Designing a minibinder against a bacterial cupin domain

An arginine on a short helical turn marks this site, with a leucine and a proline just before it and β-strands and loops nearby. The target is an (S)-ureidoglycine aminohydrolase cupin domain-containing protein from Alphaproteobacteria, and the binder has 94 residues. All structures and binding effects here are predicted by computation, and none is measured.

Target sequence: MTCLKKIDHDPASPPESSKALPGRLIAGDPSYLTWALDRSREGATDGPVRTGIWEATPGETVSIKGDSFEFCHILSGRIELTEDGQAPVTFRGGDSFIMKPGFRGVWKTLETVRKIYVIVG

Starting binder: MTKEEIKEELEEFFDTFFEIVNDPQAKKLFKAFLEDEDLFEFYLDNYDLFQDKFDSLVDALESGDYEDAINDFFNFMNKIYSQYYEEKGGNFNQ

Computed backbone of the complex, before any changes:
């Protein structure tokens, strides 16, 4: 097993397709593609480290991180992310952000978005 | 416990929980969970996997730690969804 792994932004492997969870859907009918590229178990007591590529078509859903931490880098597209009680923030290609444990808010995909993600926990 | 007993315990607890904790997003998510027959059957079939999260939620509510109870509710739900989608070869990323 090697410890260095490149994350291709346009992976050759097929993605998993999915739809918004009914309990999280606010508006639209977004479709998701997920390339779950790595799952590392070592060194963490609060669960694995998951890395991959994710794509979403326009739509609006609730995003709730619970105890998880997520780092996102937007490769393309545009979203509006609104934490409960806060003003909305727009992210687009080239932008990075984190959602810390306890994050609750609304993810609104304005233009089909592709991101690299790292989820801890 | 039988599946019916597990279901009754869950419903009775959450009837009380939502009378005390008024969180519309939590109510919507729980309702969607109960209405998804495949997901709920997965929960019943794998009850033991989620018991520690459920116990933490019960403890938080009984202690009057309602902010912790809401957080524990979402952790409970997220674990169920995560395990369900992993078993189907997917990834829970919402």
């Amino acid at each position: 097993m090697t410890c260095l792994k490149k994350i291709d932004h346009d992976p050759a492997s097929p993605p998993e397709s999915s739809k918004a969870l009914p309990g999280r859907l606010i508006a639209g009918d977004p479709s998701y593609l997920t390339w779950a590229l790595d799952r590392s178990r070592e060194g963490a007591t609060d669960g694995p480290v998951r890395t991959g590529i994710w794509e979403a078509t326009p739509g609006e859903t609730v995003s709730i991180k619970g105890d998880s931490f997520e780092f996102c880098h937007i490769l393309s597209g545009r979203i509006e992310l609104t934490e409960d009680g806060q003003a909305p923030v727009t992210f687009r290609g080239g932008d990075s952000f984190i959602m810390k444990p306890g994050f609750r808010g609304v993810w609104k995909t304005l233009e089909t978005v592709r991101k690299i993600y790292v989820i801890v926990g | 416990m039988t599946k019916e007993e597990i279901k009754e315990e869950l419903e009775e607890f959450f009837d009380t929980f939502f009378e005390i904790v008024n969180d519309p997003q939590a109510k919507k998510l729980f309702k969607a969970f109960l209405e998804d027959e495949d997901l709920f059957e997965f929960y019943l079939d794998n009850y033991d996997l989620f018991q520690d999260k459920f116990d933490s939620l019960v403890d938080a509510l009984e202690s009057g730690d309602y902010e912790d109870a809401i957080n524990d509710f979402f952790n409970f739900m997220n674990k169920i969804y995560s395990q369900y989608y992993e078993e189907k070869g997917g990834n829970f990323n919402q």

The binder initially approaches through its second and fourth helices and its C-terminal tail. Each trial alters the parent sequence, meaning the best design so far, and is compared with it.

Trial 1. Changing glutamate 86 to lysine and phenylalanine 92 to arginine ranks lower than the parent sequence. Glu86 makes a salt bridge with target Arg39, while Phe92 lies against target Leu21 and hydrogen-bonds through its backbone to Arg50. The variant has no reliable docking position. Added positive charge near these arginines is a plausible cause, though either substitution could be responsible.

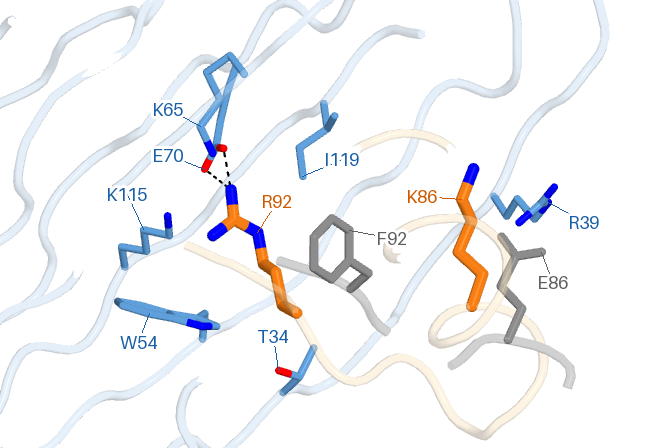
Arg92 and Lys86 near target Arg39, Trp54 and Lys115, with old side chains gray, new ones orange and target residues blue. The close-ups each come from a single predicted structure, whose polar contacts are dashed; some don't hold up in repeat predictions, and the text doesn't count them.

Trial 2. With glutamine 25 to isoleucine and asparagine 78 to histidine, the design scores below its parent. Gln25 touches target Val62 and hydrogen-bonds to Arg104; Asn78 bonds to target Arg24 and the Ile64 backbone. Isoleucine has no side-chain hydrogen bonds to offer, but with the complex now uncertain, neither change can be singled out.

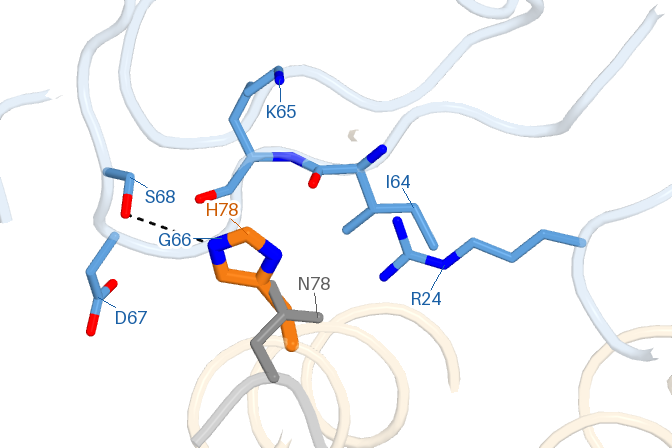
Asparagine 78 to histidine, with target Arg24, Ile64 and Lys65.

Trial 3. Phenylalanine 92 to lysine, alone, also ranks lower. No convincing complex emerges, probably because a flexible, charged chain is a poor replacement for the ring against target Leu21.

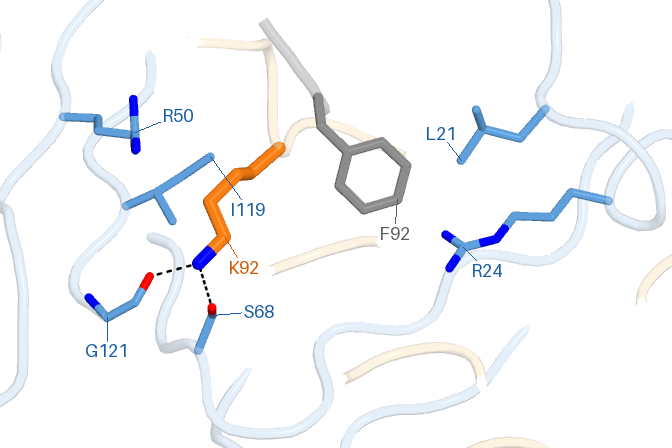
Phenylalanine 92 to lysine, with target Leu21, Arg24 and Arg50.

Trial 4. Aspartate 23 to asparagine, paired with glutamine 94 to glutamate, scores below the parent sequence. Asp23 forms a salt bridge with target Arg104. Gln94 rests on target Tyr32 and hydrogen-bonds to Arg24 and the backbone of Lys19 and Leu21. One substitution removes a charge and the other a hydrogen-bond donor; either might explain why the binder's placement becomes doubtful.

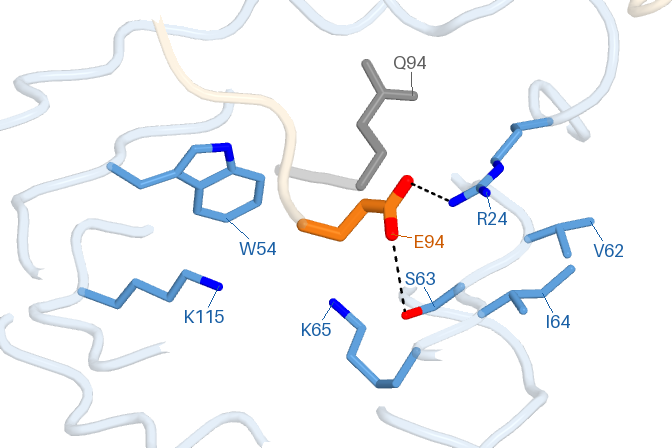
Glutamine 94 to glutamate, with target Arg24, Trp54 and Ile64.

Trial 5. Tyrosine 81 to phenylalanine ranks lower. The tyrosine packs against target Leu21, as phenylalanine should also be able to do, yet the docking becomes unreliable. Only a hydroxyl is lost, suggesting that polarity matters here, although the contacts do not show why.

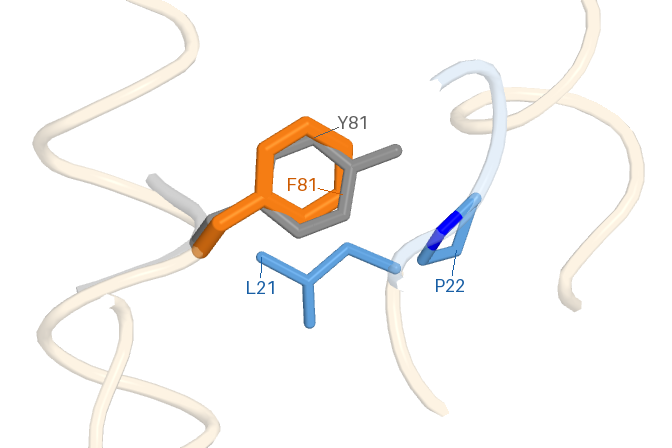
Tyrosine 81 to phenylalanine, with target Leu21 and Pro22.

Trial 6. Glycine 90 to leucine scores about level with the parent sequence and is not kept. Leucine makes real contact with target Glu16, which glycine only grazes, but binder Tyr85 loses its packing on Leu21. The two effects may cancel.

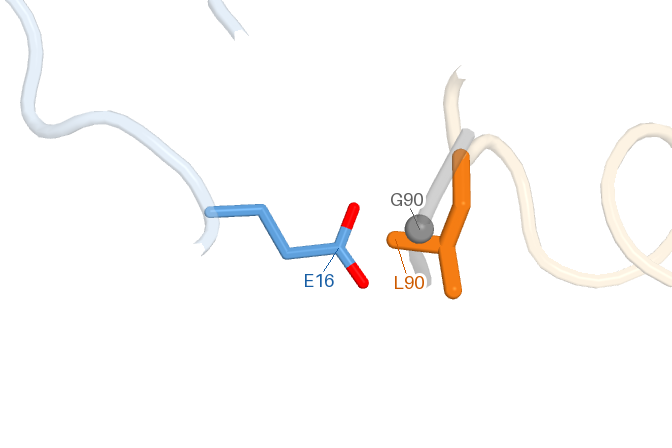
Glycine 90 to leucine, with target Glu16.

Trial 7. The design with phenylalanine 92 to histidine ranks below its parent. Again the binder finds no dependable position. A smaller, polar ring serves no better than lysine, so the contact with target Leu21 seems to need a hydrophobic partner.

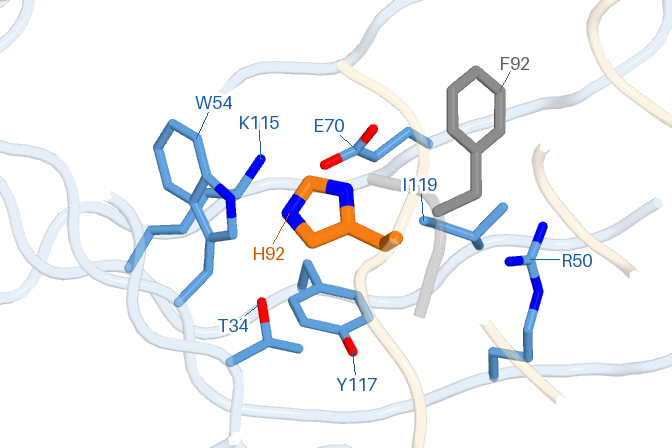
Phenylalanine 92 to histidine, with target Arg50, Trp54 and Tyr117.

Trial 8. Lysine 28 to valine leaves the ranking essentially unchanged, and lysine stays. Valine still sits against target Gly23 but gives up the hydrogen bond to the Leu25 backbone, which therefore looks dispensable.

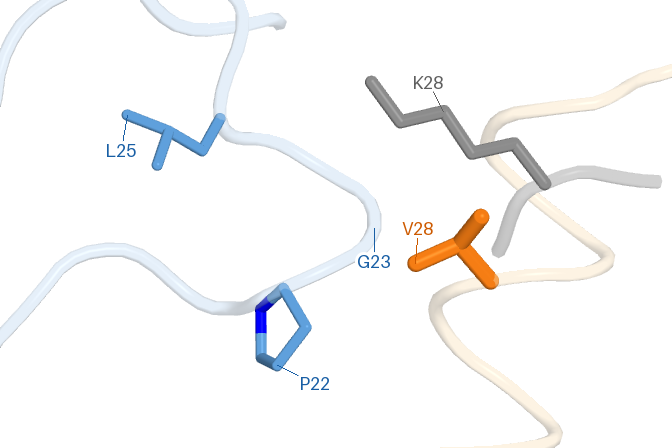
Lysine 28 to valine, with target Pro22, Gly23 and Leu25.

Trial 9. Alanine 32 to arginine scores below the parent sequence. Alanine's methyl group rests on target Pro22, whereas the arginine variant cannot be placed with confidence. There may be too little room for a long side chain.

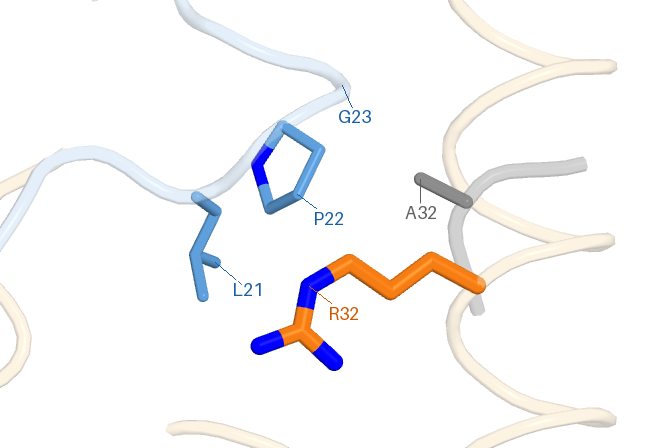
Alanine 32 to arginine, with target Leu21, Pro22 and Gly23.

Trial 10. Combining alanine 32 to tyrosine with phenylalanine 74 to tryptophan ranks lower. Both enlarge existing contacts, the first with target Pro22 and the second with Ile64 and Arg104, and no clear binding mode remains. Crowding at position 32 would fit the previous trial, but tryptophan may contribute too.

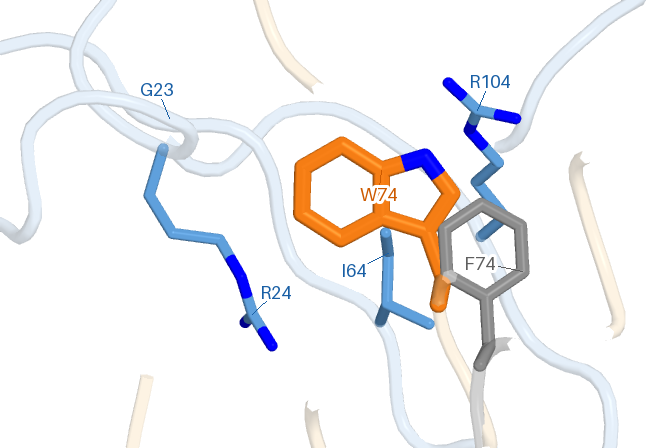
Phenylalanine 74 to tryptophan, with target Arg24, Ile64 and Arg104.

Trial 11. Asparagine 71 to leucine plus glycine 89 to lysine scores below the parent. Asn71 has no lasting target contact, and Gly89, at the end of the fourth helix, only brushes target Glu16. Such sparse contacts do not explain why the modelled complex becomes unreliable.

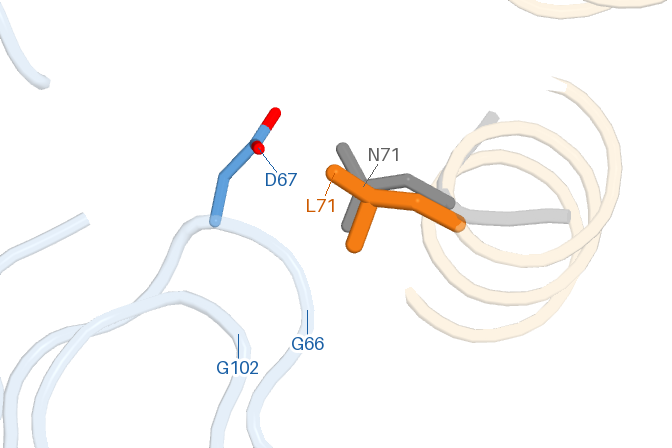
Asparagine 71 to leucine, with target Gly66, Asp67 and Gly102.

Trial 12. Tyrosine 81 to aspartate ranks higher and becomes the new parent sequence. Aspartate keeps the contact with target Leu21 and adds a salt bridge to Arg24. Binder Asn78 gains contacts with target Ile64 and Lys65, and Gln94 a backbone bond to Ile64, while Asp23 loses its salt bridge and Asn75 some contacts with target Asp67. Pairing with Arg24 is the likely benefit; together with the phenylalanine result, it suggests this position favors an oxygen-bearing side chain.

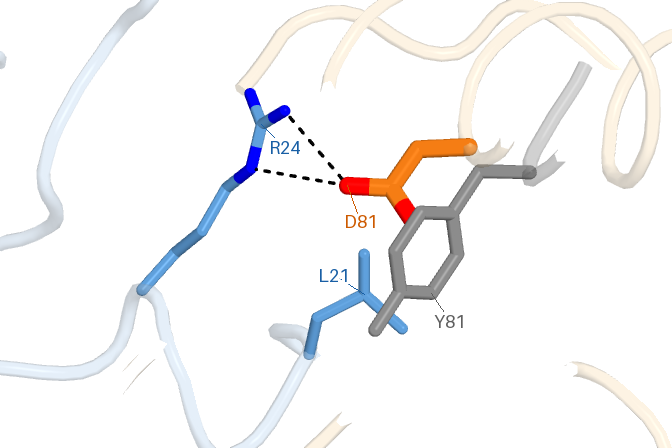
Tyrosine 81 to aspartate, with target Leu21 and Arg24.

Trial 13. Glutamine 25 to phenylalanine with asparagine 91 to glutamine ranks about equal to the parent and is set aside. Phe25 extends the packing from target Val62 to Ile64 and Arg104. Gln91 keeps the contact with target Tyr117, adds a hydrogen bond to it, and reaches Ala36 and Arg50. The contacts lost in trial 12 return, but binder Lys28, Ala32 and Lys53 each lose one, perhaps offsetting the gains.

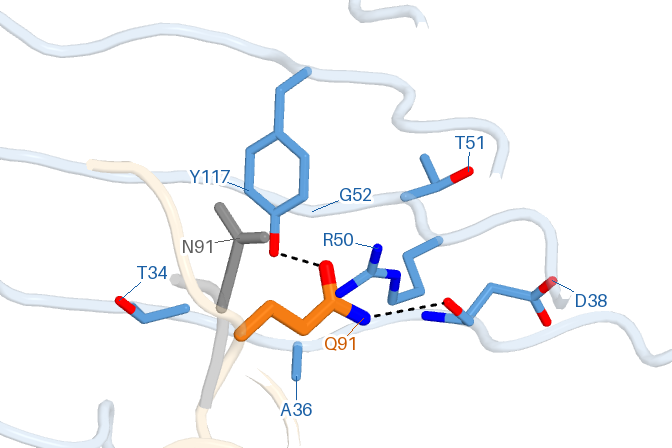
Asparagine 91 to glutamine, with target Ala36, Arg50 and Tyr117.

Trial 14. Serine 82 to glutamine scores above the parent sequence and is carried forward. Serine has no persistent partner, whereas the longer glutamine hydrogen-bonds to target Ser68. Binder Asp23 and Asn75 recover their contacts with target Arg104 and Asp67, though Lys53 loses its salt bridge to Asp67. The extra reach may help seat the fourth helix.

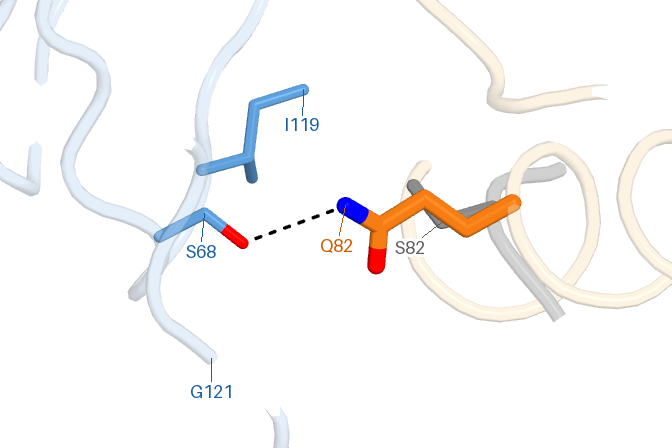
Serine 82 to glutamine, with target Ser68, Ile119 and Gly121.

Trial 15. Phenylalanine 74 to tyrosine together with asparagine 78 to histidine ranks higher, and both are retained. Tyr74 preserves the packing on target Ile64 and Arg104. His78 keeps the bond to Arg24, switches a backbone bond from Lys65 to Ile64, and packs against both. Binder Gln25 and Lys28 gain contacts with target Gly23, and Asn71 with Arg104, while Asp23 and Tyr85 lose some. Neither substitution is tested alone, but histidine is evidently acceptable here, so trial 2 may reflect its isoleucine or its different parent.

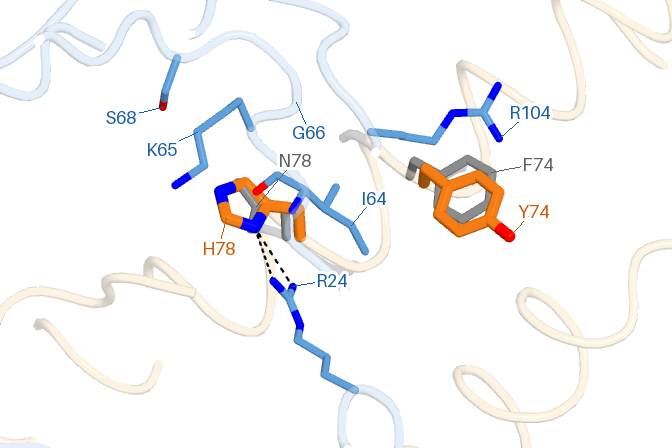
Asparagine 78 to histidine and phenylalanine 74 to tyrosine, with target Arg24, Ile64, Lys65 and Arg104.

Trial 16. Asparagine 71 to arginine and asparagine 91 to serine together score above the parent sequence, and both are kept. Position 71 loses its hydrogen bond to target Arg104 and finds no stable replacement. Ser91 touches target Thr34, where asparagine contacted Arg50 and Tyr117. These contacts do not account for the improvement, which cannot be assigned to either substitution.

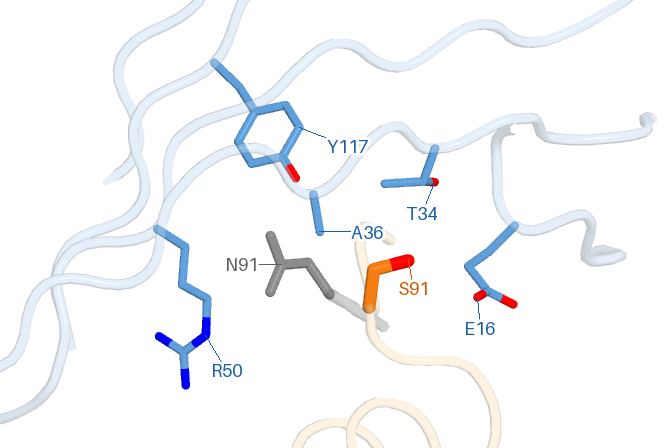
Asparagine 91 to serine, with target Thr34, Arg50 and Tyr117.

This last design is the best overall, ranking far higher than the start with a confidently predicted interface. It carries Arg71, Tyr74, His78, Asp81, Gln82 and Ser91.

Final binder: MTKEEIKEELEEFFDTFFEIVNDPQAKKLFKAFLEDEDLFEFYLDNYDLFQDKFDSLVDALESGDYEDAIRDFYNFMHKIDQQYYEEKGGSFNQ

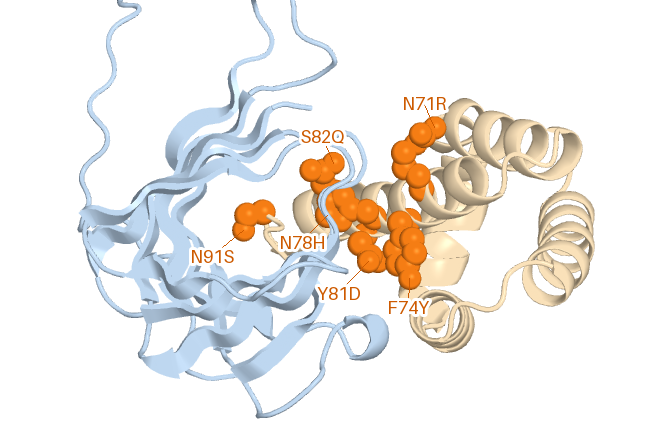
The final complex, with the target pale blue, the binder pale orange and side chains that differ from the start as orange spheres.

The predictions favor a binder that surrounds target Arg24 and Leu21, using an acid at position 81, a hydrogen-bonding residue at 78 and hydrophobic packing from Tyr85 and Phe92. Along the fourth helix they favor a phenylalanine or tyrosine at 74 against target Ile64 and Arg104, and polar partners for the Gly66–Ser68 loop, supplied in the final model by Asn75 and Lys79. Glutamine at 82 also helps, although its bond to Ser68 is not evident in that model. Binder Glu86 pairs with target Arg39 and Arg50, while Asn93 and Gln94 hold the tail against target Trp54, Tyr32 and the backbone around Lys19.

The predictions argue against basic or polar replacements for Phe92, a purely hydrophobic ring at 81 and bulky residues at 32. Reversing the charge at 86 or making 94 acidic is also suspect, though each is tried only in a pair. Positions 28 and 90 tolerate the substitutions tried, and extra contacts alone do not ensure stronger predicted binding.